# Swap by swap: a nanobody against a DUF2922 protein

The target is a DUF2922 domain-containing protein from Secundilactobacillus, and the sequence used here may cover just one domain. The site takes in one face of a helix, along with neighbouring strands and loops.

Target: MKNEEKTVLQLRFKGTDDKVHTFSFPKAAAGLTTEIIADAMNAIATLGLFDRKGVTLYVSAVSGAYVKTTTQELYTV

Starting nanobody: DVQLVESGGGLVQPGGSLRLSCAASGFTSSTNLAGWFRQAPGKEREFIGAIIWALGLIFYAVSVKGRFTISRDNSKNTLYLQMNSLRPEDTAVYYCAAARRVPSLLERYFAYWGQGTLVTVSS

Folding the sequences together gives this model.
Amino acid sequence: MKNEEKTVLQLRFKGTDDKVHTFSFPKAAAGLTTEIIADAMNAIATLGLFDRKGVTLYVSAVSGAYVKTTTQELYTV
Amino acid sequence: DVQLVESGGGLVQPGGSLRLSCAASGFTSSTNLAGWFRQAPGKEREFIGAIIWALGLIFYAVSVKGRFTISRDNSKNTLYLQMNSLRPEDTAVYYCAAARRVPSLLERYFAYWGQGTLVTVSS
Repeated sequence: MKNEEKTVLQLRFKGTDDKVHTFSFPKAAAGLTTEIIADAMNAIATLGLFDRKGVTLYVSAVSGAYVKTTTQELYTV
Repeated sequence: DVQLVESGGGLVQPGGSLRLSCAASGFTSSTNLAGWFRQAPGKEREFIGAIIWALGLIFYAVSVKGRFTISRDNSKNTLYLQMNSLRPEDTAVYYCAAARRVPSLLERYFAYWGQGTLVTVSS
């Protein structure tokens, strides 16, 4: 039986397509403050450097969170 | 206060490389964004790239992506700009900059600026 725990910093933005796009940062330091995360998200949105097929992905900040995922594998073939 | 001192500018031939350094004094973890700008004669200041210090996350302007690399040395509080495949249009004064707080405009976001180092790319 295998248990896994992963923590990822996820920064969620609304793009020019009015959809939510997630910037995932799996190796982020733990315990980053709200002020640092807010500063980082504002910088990413202000820089506007991430386009795909005419959509700017990271236009306005929606949320930033550490996301912990726990996986318990109960059966494998 | 944060003080920033750029070095490494000079004259280089097209296709050449230079590495710029930005030594920071008074830099702290609360100063979470640092980066590089340049200004060619008669032009507005152009953003090159930035690092979100606490994350180690780096962003580049499209005009330099793939040719310029930003890195840091936390032990020396130093930011680097490695410039490869230089072109005459890269001729400019290069500035190191750092932010303390988040404003609404990119240029106003960077509160601390160095004096600049001149890079001339000429054959």

Every structure and outcome below is a computational prediction, and none is an experimental measurement. Each round edits the baseline, meaning the best design so far. The first baseline is the starting nanobody, which cannot be placed reliably on the target.

## Round 1: Ser29Leu and Ala54Val

Ser29Leu with Ala54Val is predicted to be favorable against this target. A defined pose appears, with the binder's Val54, in CDR2, resting on target Leu32 and Ile36. Its Leu29, in CDR1, makes no consistent contact. Valine's extra methyl groups plausibly suit that hydrophobic patch, although the pair shares the credit. Both swaps enter the baseline.

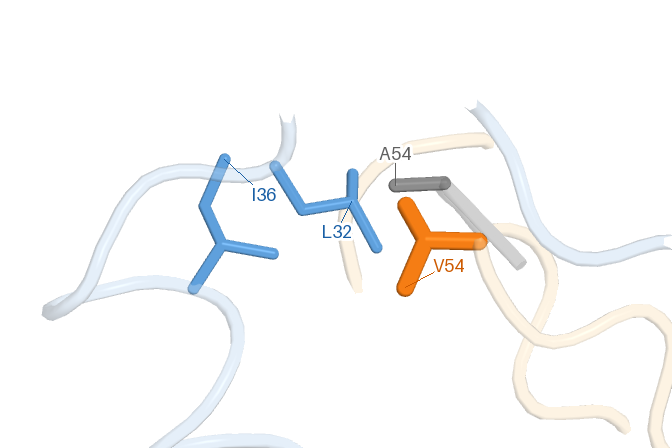
Ala54Val beside target Leu32 and Ile36, with the old side chain gray, the new one orange and target residues blue. In every panel, a dashed line is a polar contact in that particular model; the discussion ignores those that don't recur across predictions.

## Round 2: Leu33Phe and Leu106Lys

With Leu33Phe and Leu106Lys, affinity is expected to stay about level. The binder's Leu33 lies against target Ala43 and Leu47, and its Leu106 also meets Leu47, while neither replacement holds a contact. Binder Leu105 moves onto Leu47, perhaps compensating. The baseline stands.

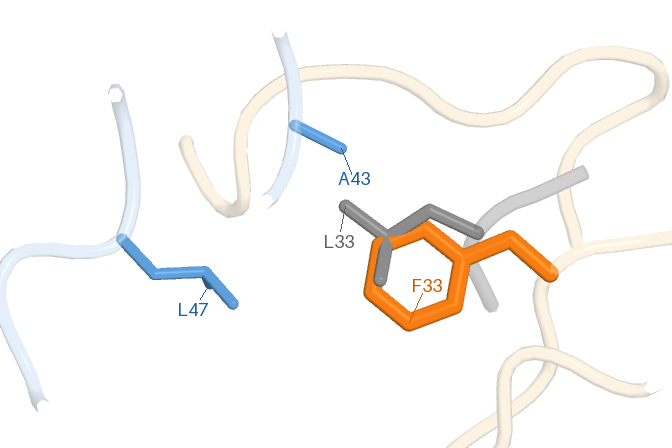
Leu33Phe with target Ala43 and Leu47.

## Round 3: Tyr109Ala

For Tyr109Ala, the computed verdict is roughly neutral for binding. This CDR3 tyrosine covers target Ala43 and Thr46, whereas alanine only grazes Thr46, and binder Arg101 picks up target Glu35. The ring appears dispensable, but the swap is not kept.

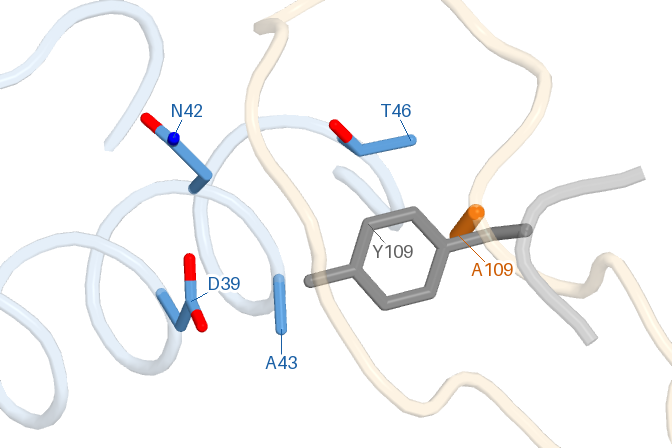
Tyr109Ala with target Asp39, Asn42, Ala43 and Thr46.

## Round 4: Asn32Leu and Leu106Glu

Asn32Leu plus Leu106Glu is a predicted gain for binding. In CDR1, Asn32 has no regular partner, but leucine settles against target Asp39 and Ala40, where a nonpolar side chain may fit the helix surface better. Glu106 gives up target Leu47, which binder Leu105 takes over. Packing by binder Leu33, Phe47 and Ile52 also lessens. Both swaps carry forward.

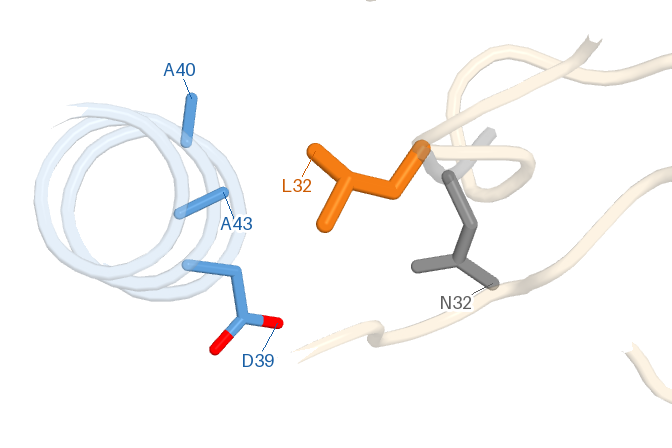
Asn32Leu with target Asp39, Ala40 and Ala43.

## Round 5: Val54Ser

Val54Ser is modelled as strongly unfavorable. The binder's valine nestles against target Leu32 and Ile36, and its backbone hydrogen-bonds to that of target Ala29. With serine, no reliable pose remains. Serine could make the same backbone bond, so the likely problem is a small polar group replacing hydrophobic bulk. Valine stays.

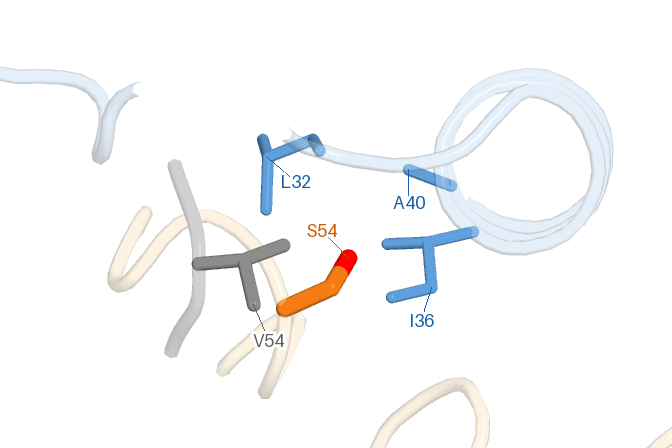
Val54Ser with target Leu32, Ile36 and Ala40.

## Round 6: Leu32Asn and Arg101Asp

With Leu32Asn and Arg101Asp, predicted affinity drops sharply. In the baseline, binder Leu32 meets target Asp39 and Ala40, and CDR3's Arg101 forms a salt bridge with Asp39. The variant cannot be placed with confidence. Lost leucine packing and repulsion between the aspartates could both contribute. Neither swap is kept.

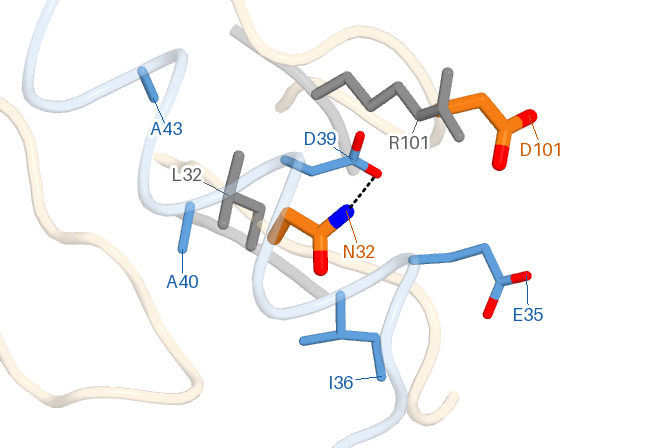
Leu32Asn and Arg101Asp with target Glu35, Ile36, Asp39 and Ala40.

## Round 7: Pro103Ser

The predicted verdict on Pro103Ser is about neutral. Proline and serine both just brush target Thr46, suggesting that this CDR3 position does not need proline's rigidity. The baseline is unchanged.

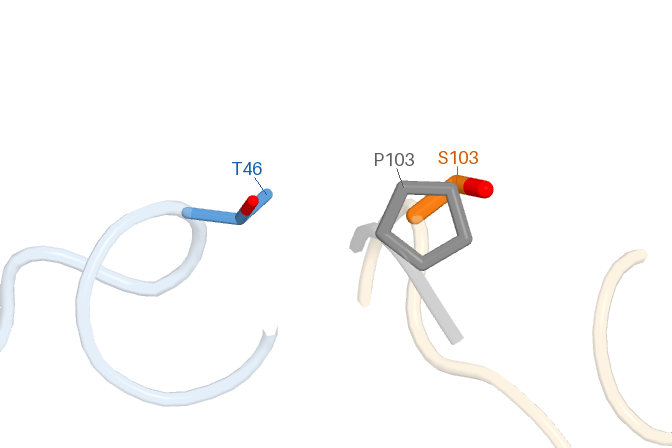
Pro103Ser with target Thr46.

## Round 8: Arg101Gly and Pro103Ser

Arg101Gly plus Pro103Ser is computed to be essentially binding-neutral. Glycine forfeits the salt bridge to target Asp39, Ser103 again skims target Thr46, and binder Val102 gains target Ala43 and Leu47. The bridge therefore looks optional, possibly because the new packing offsets it. The baseline stands.

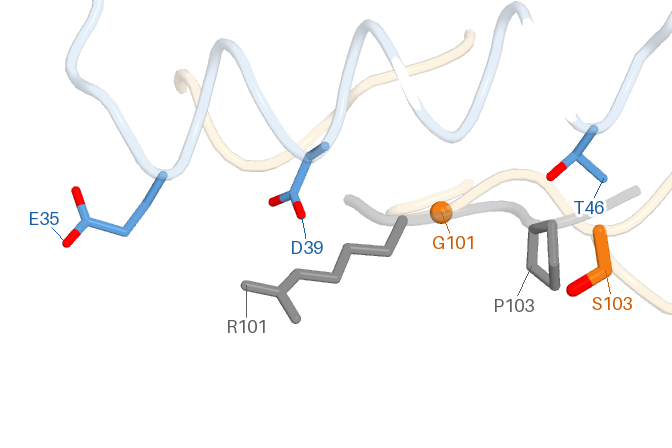
Arg101Gly and Pro103Ser with target Glu35, Asp39 and Thr46.

## Round 9: Ala34Met and Pro103Tyr

Ala34Met with Pro103Tyr is predicted to be favorable. Their own contacts do not explain it: binder position 34 stays off the target, and Tyr103 only grazes target Thr46, as proline does.

Elsewhere, binder Leu29 reaches target Ile36, binder Leu55 reaches target Ile44, and framework Arg72 hydrogen-bonds to the backbone of target Lys27. Binder Leu32 and Arg101 lose their packing against target Ala40 and Asp39, respectively. The loops may be settling differently. Both swaps join the baseline.

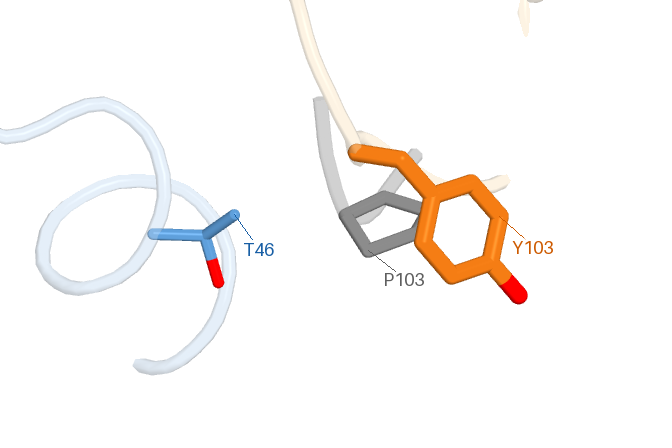
Pro103Tyr with target Thr46.

## Round 10: Ile52Tyr and Phe59Tyr

With Ile52Tyr and Phe59Tyr, affinity is expected to fall a long way. In CDR2, Ile52 lightly touches target Ala43 and Ile44, while tyrosine presses on Ala40 and Ala43. Tyr59 retains target Leu47 and Leu49 and adds Phe50. However, binder Leu29 and Val54 lose target Ile36, and binder Leu32 loses target Asp39. The added bulk may lever these neighbours off the helix. Both swaps are dropped.

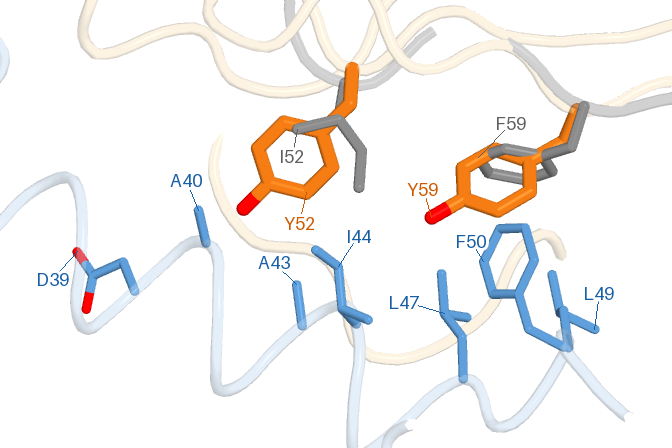
Ile52Tyr and Phe59Tyr with target Ala40, Ala43, Leu47, Leu49 and Phe50.

## Round 11: Ser104Gly

For Ser104Gly, the computed verdict is stabilizing for binding. Either residue only skims target Leu47, so contacts offer no explanation. Glycine allows backbone angles that serine disfavors, which might ease CDR3 into place. The swap is kept.

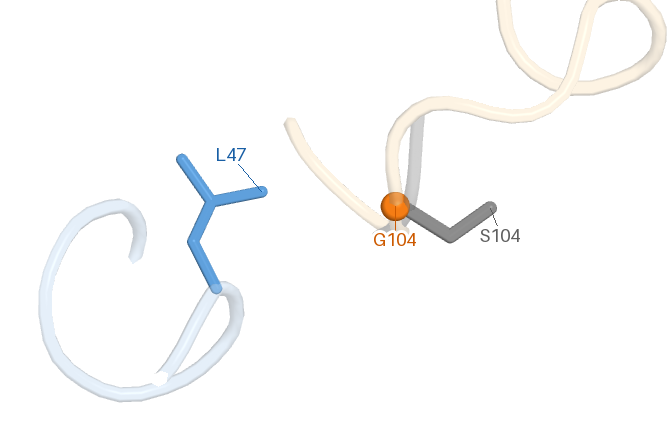
Ser104Gly with target Leu47.

## Round 12: Leu57Gly and Leu105Arg

Leu57Gly plus Leu105Arg is a large predicted loss for binding. CDR2's Leu57 sits among target Phe23, Phe25, Ile44 and Phe50, while glycine scarcely reaches Phe25. Arg105 trades target Leu47 for Leu49, bringing charge to a greasy surface. Binder Ile52 and Phe59 take up some vacated contacts, but Val54 loses target Ile36. Emptying the hydrophobic cluster is a likely cost, though the arginine may matter too. The baseline stands.

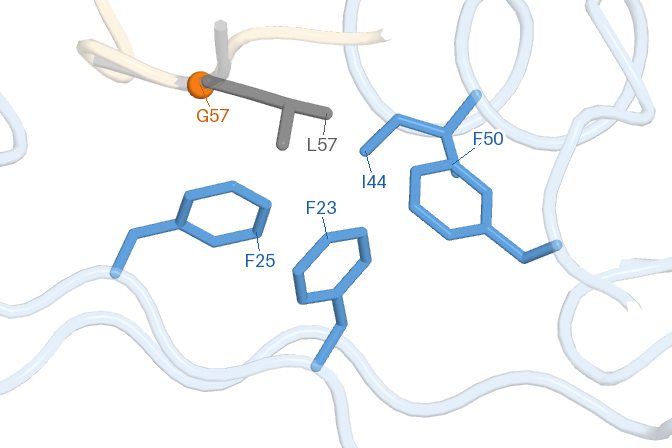
Leu57Gly with target Phe23, Phe25, Ile44 and Phe50.

## Round 13: Leu32His and Val102Phe

Leu32His with Val102Phe is modelled as highly unfavorable. Histidine keeps only a trace of leucine's contact with target Asp39. Phe102 covers the same target Ala43 and Leu47 as valine, and binder Phe59 gains target Phe50. Weaker CDR1 packing or a crowded CDR3 could be responsible. Neither swap carries forward.

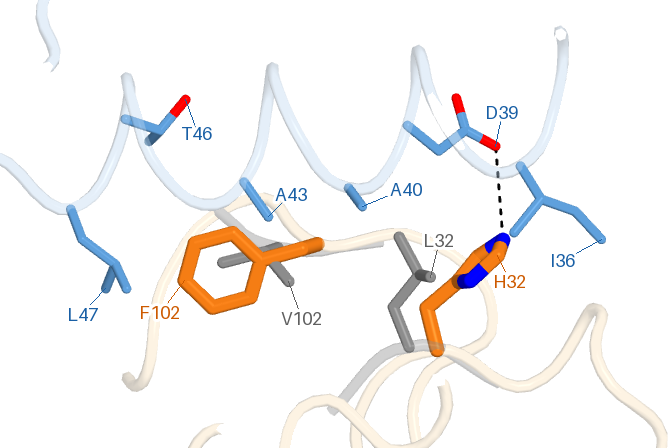
Leu32His and Val102Phe with target Asp39, Ala40, Ala43 and Leu47.

## Round 14: Tyr103Ala and Leu105Gly

With Tyr103Ala and Leu105Gly, predicted affinity decreases steeply. The binder's Tyr103 is only marginally on target Thr46, but its Leu105 leans on target Leu47, and without these side chains no dependable pose emerges. Lost packing and an overly flexible CDR3, now with adjacent glycines, are both plausible causes. The baseline is retained.

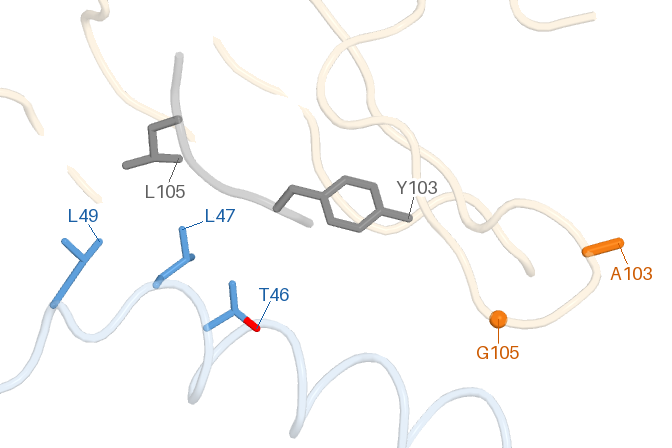
Tyr103Ala and Leu105Gly, overlaid on the baseline pose, with target Thr46, Leu47 and Leu49.

## Round 15: Val102Pro and Leu105Val

The predicted verdict on Val102Pro and Leu105Val is strongly destabilizing for binding. Proline loses valine's hold on target Ala43 and Leu47, while Val105 still reaches Leu47. Binder Arg101 forms a salt bridge with target Asp39, but binder Leu55 leaves target Ile44 and the framework hydrogen bond disappears. Proline may reshape CDR3 enough to shift the whole interface. Neither swap is kept.

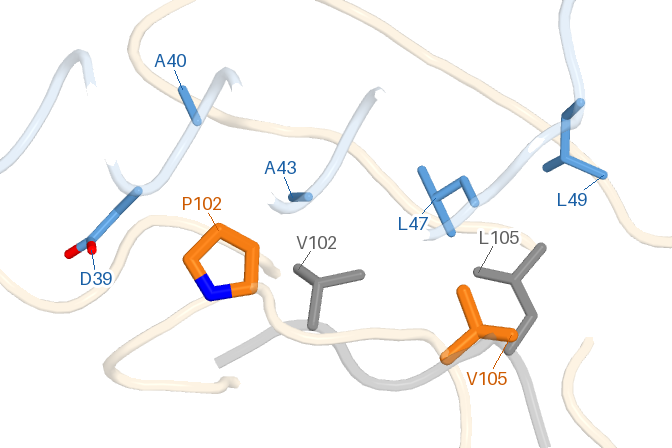
Val102Pro and Leu105Val with target Asp39, Ala43, Leu47 and Leu49.

## Round 16: Leu32Phe and Leu55Lys

Leu32Phe plus Leu55Lys is a major computed loss for binding. CDR2's Leu55 is tucked among target Leu11, Phe25, Ala40 and Ile44. The variant adopts a different pose, with Lys55 on target Leu47 and Phe32 lacking leucine's contact with target Asp39. The cost of burying a charge could drive that move, though the swaps are not tested separately. The baseline stands.

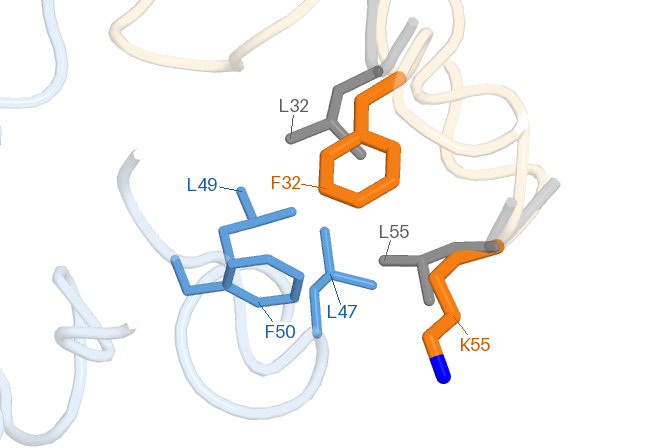
Leu32Phe and Leu55Lys with target Leu47, Leu49 and Phe50, the baseline binder overlaid on the variant's pose.

## Round 17: Leu32Lys and Leu57Phe

Leu32Lys with Leu57Phe is predicted to be very unfavorable. Lysine lies against target Asp39 as leucine does, with no salt bridge appearing. Phe57 keeps target Phe25 and Phe50 and adds Leu49, but loses Phe23 and Ile44, so a flat ring may fit this cluster less well than a branched chain. Both swaps are discarded.

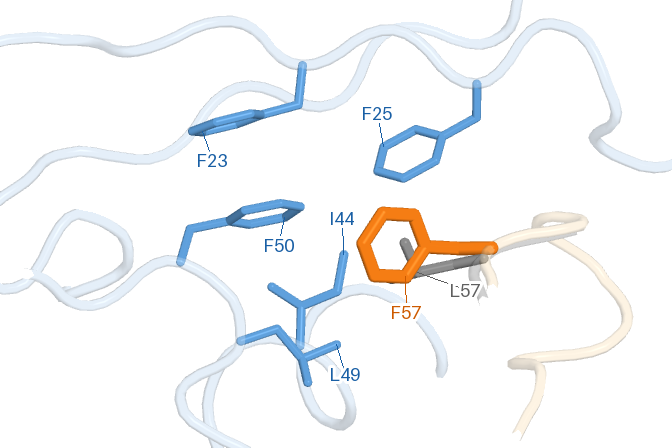
Leu57Phe with target Phe23, Phe25, Ile44, Leu49 and Phe50.

## Round 18: Ile52Trp and Gly104Asn

With Ile52Trp and Gly104Asn, affinity is expected to decrease greatly. Tryptophan turns a light touch on the helix into packing against target Ala40, Ala43 and Ile44. Meanwhile, binder Leu32, Val54 and Leu55 lose target Asp39, Ile36 and Leu11, respectively. As in round 10, a large ring here seems to displace its neighbours. Asn104 still grazes target Leu47, but may sacrifice glycine's flexibility. The baseline is unchanged.

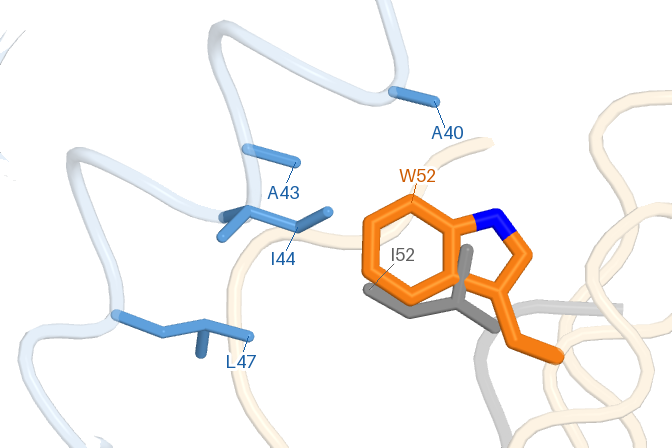
Ile52Trp with target Ala40, Ala43, Ile44 and Leu47.

## Round 19: Leu29Tyr and Leu55Tyr

For Leu29Tyr and Leu55Tyr, the computed verdict is severely destabilizing for binding. Binder Leu29 sits at the fringe of target Leu32 and Ile36, while binder Leu55 fills the space among target Leu11, Phe25, Ala40 and Ile44. The double tyrosine variant has no trustworthy pose. That space may be too tight for tyrosine, although position 29 could contribute. Neither swap is kept.

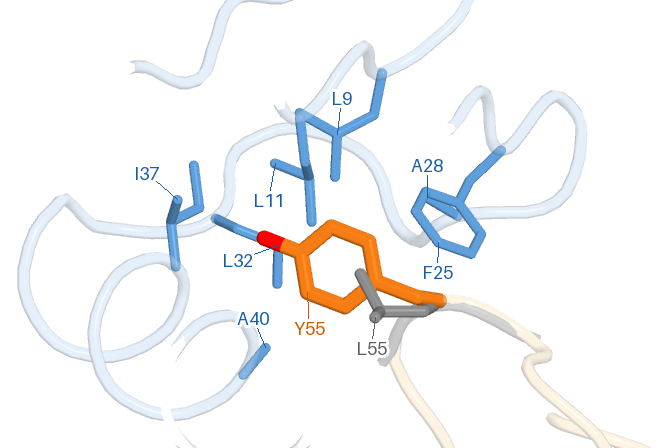
Leu55Tyr, overlaid on the baseline pose, with target Leu9, Leu11, Phe25 and Ala40.

## The resulting design

The best design is the baseline from round 11, carrying Ser29Leu, Asn32Leu, Ala34Met, Ala54Val, Pro103Tyr, Ser104Gly and Leu106Glu. It is predicted to bind far better than the start, with a confidently modelled interface.

Final nanobody: DVQLVESGGGLVQPGGSLRLSCAASGFTLSTLLMGWFRQAPGKEREFIGAIIWVLGLIFYAVSVKGRFTISRDNSKNTLYLQMNSLRPEDTAVYYCAAARRVYGLEERYFAYWGQGTLVTVSS

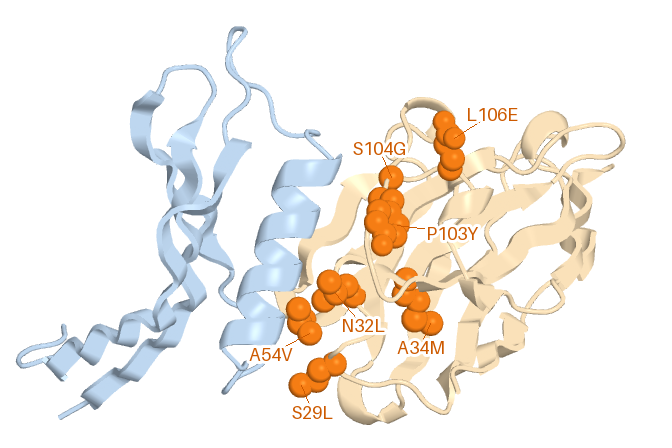
The whole final complex, with the target pale blue, the binder pale orange and side chains that differ from the start as orange spheres.

## What this target wants

The predictions favor medium-sized hydrophobic side chains, centred on CDR2. The binder's Val54 covers target Leu32 and Ile36, its Leu55 and Leu57 fit between the helix and strands, and its Phe59 rests on target Leu47 and Leu49. Of these, only Val54 is tested alone, so the evidence for the others comes from paired swaps.

Around that core, the models favor leucine at binder position 32 against the helix, Val102 and Leu105 over target Leu47, and glycine at binder position 104. Hydrogen bonds from binder Val54 and Arg72 to the target backbone complete the interface, while the salt bridge to target Asp39 appears optional.

The predictions argue against shrinking the core side chains or making them polar or charged, and against an acidic residue facing target Asp39. They also discourage extra bulk: every variant with an aromatic ring at binder position 32, 52, 55, 57 or 102 fares far worse, though always alongside another swap. A new contact seems to be worth little here if it unseats the hydrophobic core.